User: The target is a response regulator from Hyphomicrobiales: MGSDIVVLVVEDDVFQRLLAVDLVEAAGFTALEAKSGDEALKVLENRADISILFTDVRMPGDTNGLQLARFVSERYPCVQIIIVSGDTSPTDTSMPLGSAFFAKPYRDEQITRTLNRFATLH

The starting antibody Fv, numbered sequentially along each chain, is: VH: QVQLQQSGAELVKPGASVKLSCTPSGFTVTSFELQWVKQRPEQGLEWIGRIVPVKGDIKYDPKFQGKATITADTSSNTAYLQLSSLTSEDTAVYYCASAGPGPPKVGGFAYWGQGTTVTVSS VL: DIEMTQSPSSLGVSVGEKVTMSCKSSQNLYDKILNVNLLAWYQQKPGQSPKLLIYWASTRASGVPDRFTGTGSGTDFTLTISSVKAEDLAVYYCQQNFNEPLTFGAGTKLELK

This is the structural model for those sequences.
């Protein structure tokens, strides 16, 4: 089960979320979905096998994507993180160590390369 | 299940260095957040630091900065603790420990190595 | 750094007695997102590695007998052994997993009379 990698996609926009899910599945990995940071926390609580968090920064609710990424890096230390944003990049000091960041619109190739790199490290 | 196998006892002279190892069974070292813990004879437990090999993320208790160096090598599937400039205060049992493989929530160290005794004597 | 204070340092008890021991942290250990207190208890018998008993303040680790109970929240925590057995001779340590550096209490040594 070298491709037993589970990716949690967190994106509030339904079309962008479906595109991200398709990207993850095309890479050969299992995709789980959340439409908010709060929903992502519930998914993380209920699954012990999530290896990669793939999150948008701007989302409605109490937990935005950067807050989610920081929490995951602290409390799920082996989960690797991909952050995407339509806004200007956060500073390196606001991103967890080892996270990958991409500005929207991102190329599918960038995400696929990162997913594969993260997967081989597990 | 998971076993953390540690290297054998060390008898060393003051001023020398020693490198201790911790090898998980059945899982890659990148599946773990690995902790190092010191216990002096008839004393309590001290956290030295930890490594998240999948991210290359290393943290130390400030008391061990400059004394301890934590590394991991994926090709040998082993994490290491190096202790430098040894003194009698470094005589202790050194444990590696972890909450477990994969992306578990933080909680407690369910897995402990058997410990490596380091004795510093002239 | 979060300081962990355990009391008493040692206890003498008879088989069958109920035992309680205290662990206090210098800071609140409650994680409001996980909704748990990040406090663990370990048992260490002579010559052995520590063994996880309790995590998240009150959850028993796999294989731990139900005579071991963790309670408390925030800064005040208690480990209770409802009916001590001879095999419970050990030192008991609490540990916070809330912030690095992770820290342990000094231990409570349980001795049988």
């Amino acid at each position: 089960m070298g491709s037993d990698i589970v990716v949690l996609v967190v994106e509030d926009d339904v079309f962008q979320r479906l595109l991200a899910v398709d990207l993850v599945e095309a890479a050969g990995f299992t995709a789980l979905e959340a439409k908010s940071g709060d929903e992502a926390l519930k998914v993380l609580e209920n699954r012990a096998d999530i290896s990669i968090l793939f999150t948008d920064v701007r989302m409605p609710g109490d937990t935005n994507g950067l807050q989610l990424a920081r929490f995951v890096s602290e409390r799920y230390p082996c989960v690797q993180i991909i952050i995407v944003s339509g806004d200007t990049s956060p500073t390196d000091t606001s991103m967890p160590l080892g996270s990958a960041f991409f500005a929207k619109p991102y190329r599918d190739e960038q995400i696929t390369r990162t997913l594969n790199r993260f997967a081989t490290l597990h | 299940q998971v076993q953390l196998q540690q290297s054998g006892a060390e008898l060393v002279k003051p001023g020398a260095s020693v490198k201790l190892s911790c090898t998980p069974s059945g899982f890659t070292v990148t599946s773990f957040e690995l902790q190092w813990v010191k216990q002096r004879p008839e004393q309590g437990l001290e956290w030295i630091g930890r490594i998240v090999p999948v991210k290359g993320d290393i943290k130390y208790d400030p008391k061990f900065q400059g004394k301890a160096t934590i590394t991991a090598d994926t090709s040998s599937n082993t994490a290491y603790l190096q202790l430098s400039s040894l003194t009698s205060e470094d005589t202790a049992v050194y444990y590696c420990a972890s909450a477990g493989p994969g992306p578990p929530k933080v909680g407690g160290f369910a897995y402990w190595g058997q410990g490596t005794t380091v004795t510093v004597s002239s | 750094d979060i300081e962990m204070t355990q009391s008493p340092s040692s206890l003498g008890v008879s088989v069958g007695e109920k035992v309680t021991m205290s662990c206090k942290s210098s800071q609140n250990l409650y994680d409001k997102i996980l909704n748990v207190n990040l406090l663990a208890w370990y048992q260490q018998k002579p010559g052995q590695s520590p063994k996880l008993l309790i995590y998240w303040a009150s959850t028993r680790a796999s294989g731990v007998p139900d005579r071991f109970t963790g309670t408390g929240s925030g800064t005040d925590f208690t480990l209770t052994i409802s009916s001590v057995k001879a095999e419970d001779l050990a030192v008991y340590y609490c540990q916070q997993n809330f912030n690095e550096p992770l820290t342990f209490g000094a231990g409570t040594k349980l001795e049988l009379k």

Reply: All structures and binding changes here are computed predictions, not measurements.

User: Light-chain D31 forms a salt bridge with target R75. What's D31E likely to do to binding?

Reply: Likely enhance it. E31 keeps the salt bridge, and its extra methylene may let the charges meet more comfortably. D31E enters the parent sequence, the best design so far, on which each round builds.

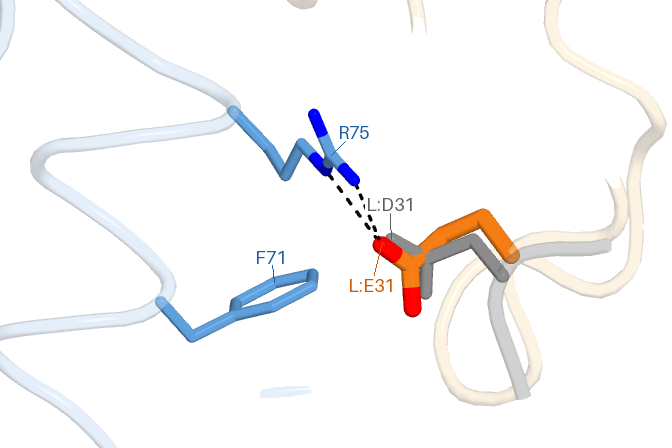
Light-chain D31E beside target F71 and R75, with the old side chain gray, the new one orange and target residues blue. Throughout, dashed lines are the polar contacts of just the one model drawn; the text goes by what most predictions agree on, which may be fewer bonds.

User: Heavy-chain T28 grazes target H122, and light-chain L38 rests against target R75. Say whether T28E with L38A hurts or helps binding.

Reply: Neither, as modelled, so the parent sequence stays. Both positions lose steady contact, while nearby contacts rearrange. Neither original side chain seems essential, though opposing effects could cancel.

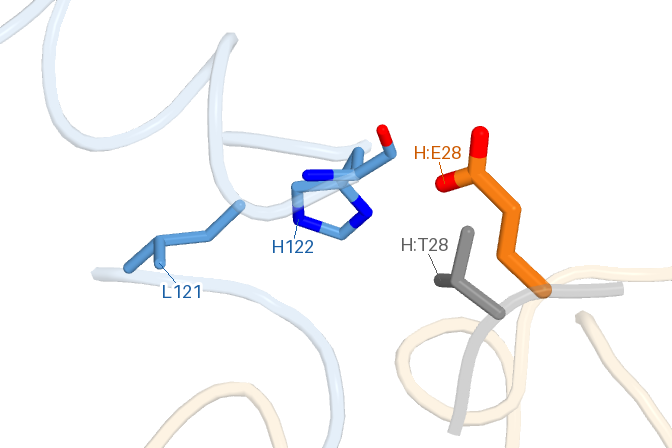
Heavy-chain T28E beside target L121 and H122.

User: Heavy-chain K105 touches target Y76 and forms a salt bridge with target E45; light-chain I33 contacts target L41 and F71. Is K105P with I33F enhancing, neutral or detrimental?

Reply: Enhancing, by prediction, and both are kept. P105 gives up the salt bridge but still meets target Y76, while F33 covers the same hydrophobic pair. Heavy-chain V106 gains target P77, and light-chain E31 settles against target F71 and R75. Proline may stiffen CDR-H3 and phenylalanine may fill the patch better, but their contributions cannot be separated.

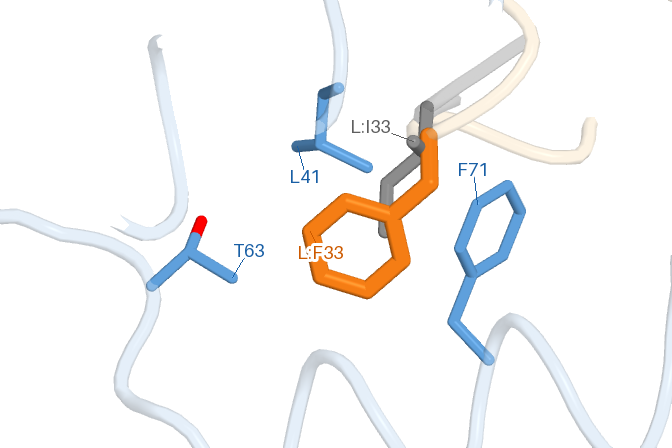
Light-chain I33F beside target L41, T63 and F71.

User: Light-chain F98 hydrogen-bonds through its backbone to target R75. What is the expected outcome of F98W?

Reply: Probably unchanged binding, so F98 stays. Tryptophan keeps the bond, as one might expect of a backbone interaction, although light-chain E31 loses its packing against target R75.

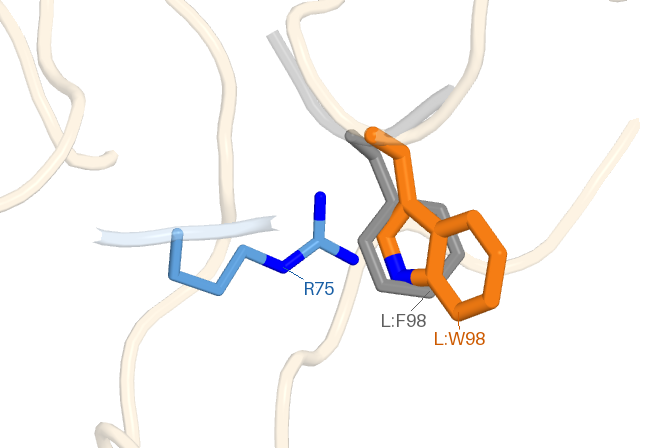
Light-chain F98W beside target R75.

User: Heavy-chain P105 sits against target Y76, and light-chain F33 against target L41 and F71. How would you categorise P105G with F33Y?

Reply: Affinity-reducing in the model, so neither is kept. Y33 adds target T63, but G105 only brushes target R75. Heavy-chain V106 loses its backbone hydrogen bond with that arginine, and heavy-chain P103 leaves target D49 and I50. Glycine may loosen CDR-H3, though tyrosine could share the blame.

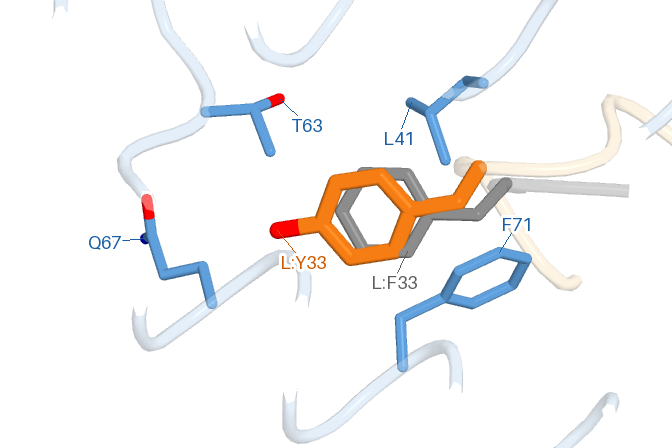
Light-chain F33Y beside target L41, T63, Q67 and F71.

User: Heavy-chain G102 makes only glancing contact with target C78. What's G102S likely to do to binding?

Reply: Likely diminish it greatly, so G102 stays. Serine reaches target L97, but the antibody shifts: heavy-chain P103 loses target D49 and I50, and heavy-chain V106 loses target P77. The loop may need glycine's small size or unusual backbone angles here.

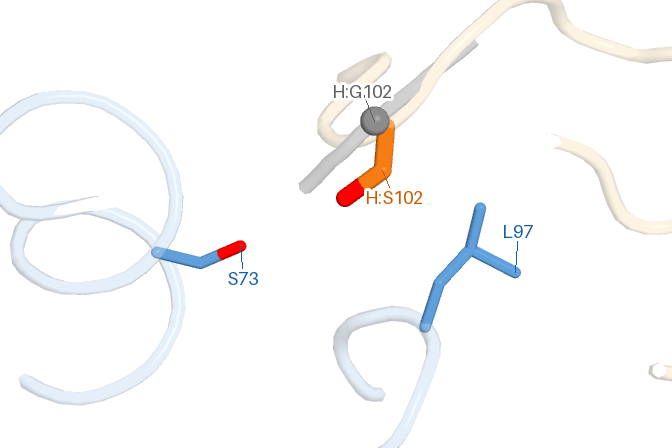
Heavy-chain G102S beside target S73 and L97, with the old binder laid onto the new pose.

User: Heavy-chain S31 skims target C78, and heavy-chain V52 contacts target P77. Does S31Y with V52F hurt or help?

Reply: It is predicted to hurt badly, and both are dropped. The antibody can no longer be placed reliably, so there are no contacts to interpret. Two added rings may crowd this surface, but either mutation could be responsible.

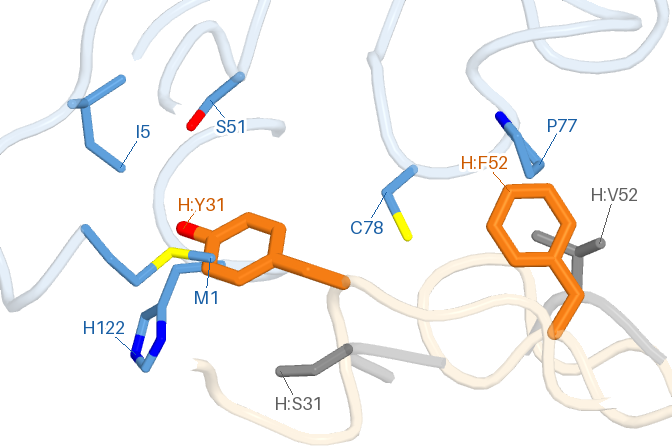
Heavy-chain S31Y and V52F with target residues including P77, C78 and H122.

User: Heavy-chain E33 lies against target P77, and heavy-chain P105 against target Y76. Classify the effect of E33L with P105N on affinity.

Reply: Strongly detrimental, as computed, so the parent sequence stands. Both new residues touch target P77, but heavy-chain V106 loses that contact and its backbone bond with target R75. A disturbed CDR-H3 is a plausible cause, though removing the glutamate may also matter.

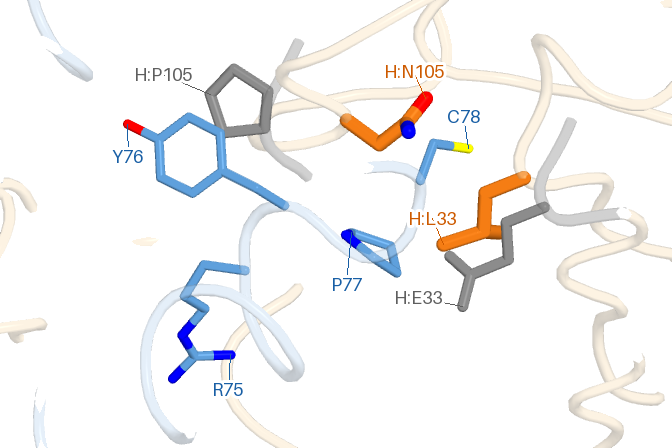
Heavy-chain P105N and E33L beside target R75, Y76, P77 and C78.

User: What is the expected outcome of heavy-chain P105F alone, replacing the proline against target Y76?

Reply: Probably diminished binding, so P105 stays. Phenylalanine finds no stable partner, and heavy-chain V106 again loses target P77 and the backbone bond with target R75. That bond is present with lysine or proline here but absent in the glycine, asparagine and phenylalanine designs, suggesting that this position helps place its neighbour.

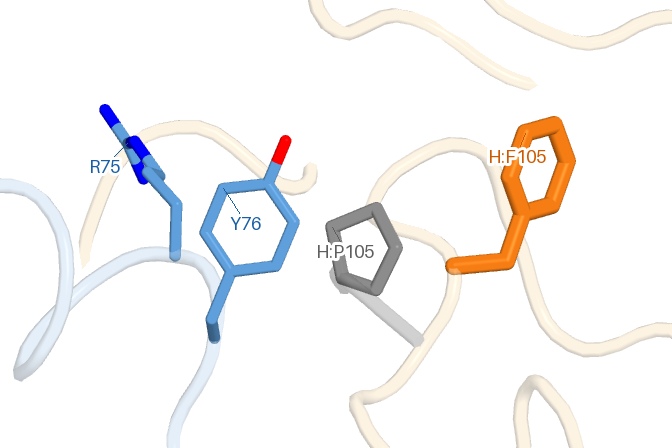
Heavy-chain P105F beside target R75 and Y76.

User: Heavy-chain D57 contacts target L97, and light-chain L34 nestles among target F71, R75 and Y76. Categorise D57G with L34I.

Reply: Affinity-reducing, by prediction, and neither carries forward. G57 scarcely reaches target L97, and I34 retains only target F71. Removing a side chain and branching another closer to the backbone both appear to cost packing.

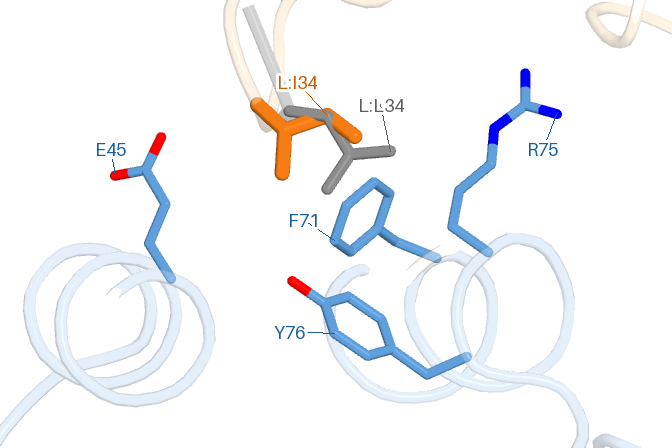
Light-chain L34I beside target E45, F71, R75 and Y76.

User: Heavy-chain S31 grazes target C78, and heavy-chain V54 touches target Q80 and L121. What's S31R with V54S likely to do to binding?

Reply: Likely enhance it, and both join the parent sequence. R31 lies against target H122, while S54 hydrogen-bonds to target Q80 and still touches target L121. Heavy-chain T30 and K55 add packing against target L121 and G98, respectively. Arginine's reach and a hydroxyl suited to glutamine's amide could each contribute.

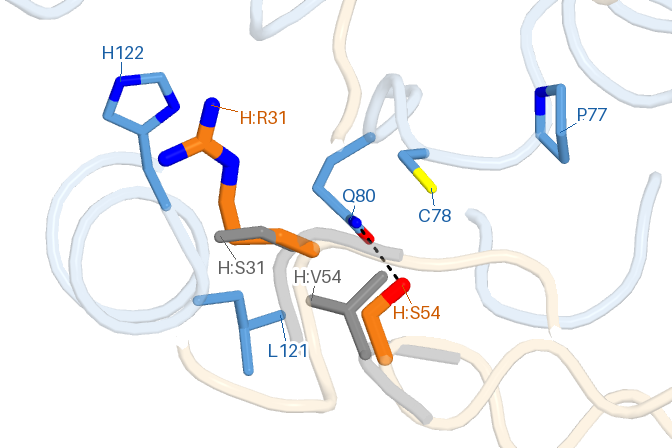
Heavy-chain V54S and S31R with target residues including Q80, L121 and H122.

User: Light-chain F98 still makes its backbone bond to target R75. Say whether F98M hurts or helps.

Reply: Neither, in the model, so F98 remains. Methionine keeps the bond just as tryptophan does, suggesting that an aromatic ring is unnecessary.

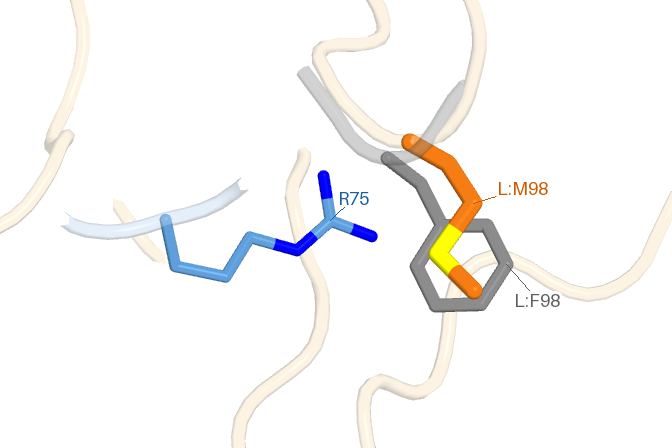
Light-chain F98M beside target R75.

User: Heavy-chain D57 meets target L97, and light-chain L38 leans on target R75. Classify the effect of D57N with L38E.

Reply: Detrimental to predicted affinity, so both are dropped. N57 keeps its contact and E38 forms a salt bridge with target R75, but that arginine loses packing from heavy-chain V106 and a backbone hydrogen bond from light-chain N97. The new charge may draw it away from existing partners, though D57N could also contribute.

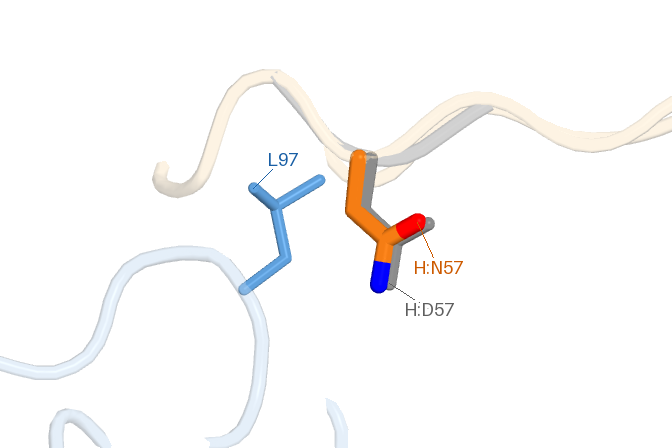
Heavy-chain D57N beside target L97.

User: Heavy-chain D57 touches target L97, and light-chain F33 covers target L41 and F71. What is the expected outcome of D57E with F33P?

Reply: Probably diminished binding, so neither is kept. Both retain their partners, while heavy-chain S54 loses target L121. The contacts explain little here; proline may cover the patch less fully or strain CDR-L1.

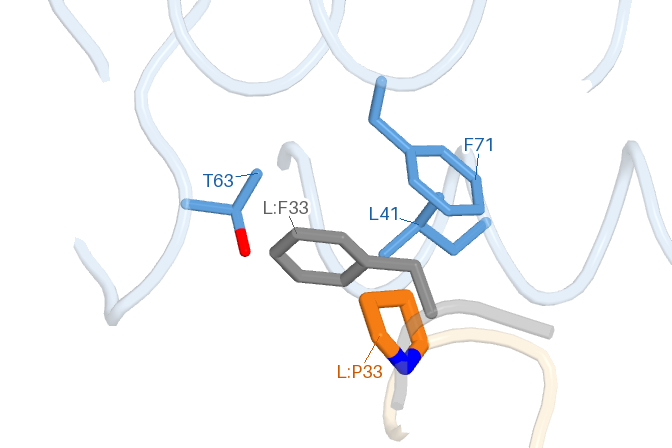
Light-chain F33P beside target L41, T63 and F71.

User: Which design is best overall?

Reply: The one with light-chain D31E and I33F and heavy-chain S31R, V54S and K105P. Its interface is confidently modelled, and it is predicted to bind far better than the start: VH: QVQLQQSGAELVKPGASVKLSCTPSGFTVTRFELQWVKQRPEQGLEWIGRIVPSKGDIKYDPKFQGKATITADTSSNTAYLQLSSLTSEDTAVYYCASAGPGPPPVGGFAYWGQGTTVTVSS VL: DIEMTQSPSSLGVSVGEKVTMSCKSSQNLYEKFLNVNLLAWYQQKPGQSPKLLIYWASTRASGVPDRFTGTGSGTDFTLTISSVKAEDLAVYYCQQNFNEPLTFGAGTKLELK

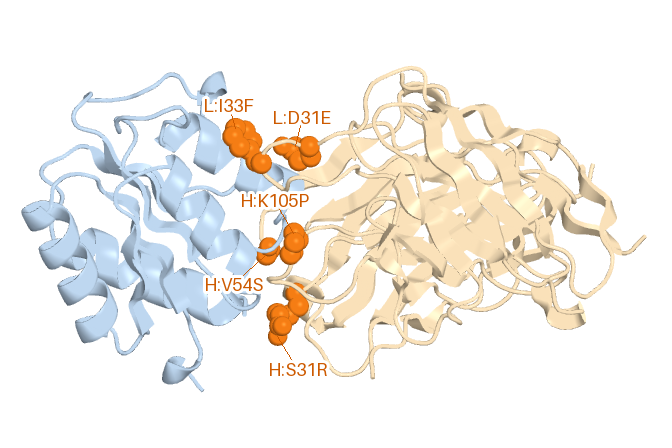
The final complex, with the target pale blue, the binder pale orange and side chains that differ from the start as orange spheres.

User: What does this target want from a binder?

Reply: The predictions favor surrounding target R75 with a glutamate at light-chain 31 and backbone hydrogen bonds from heavy-chain V106 and light-chain N97 and F98, the last tolerating other large hydrophobic side chains. Nonpolar light-chain F33 and L34 cover the patch around target F71, while heavy-chain G102 and P105 appear to shape CDR-H3 against target Y76 and P77.

Toward target Q80 and H122, they favor a small hydrogen-bonding residue at heavy-chain 54 together with arginine at heavy-chain 31. Heavy-chain K55 bonds to the target backbone, and heavy-chain D57 seems worth keeping, although its replacements all come with a second mutation.

They disfavor serine at heavy-chain 102, paired aromatics at heavy-chain 31 and 52, and changes that cost target R75 its backbone partners, even in exchange for another salt bridge.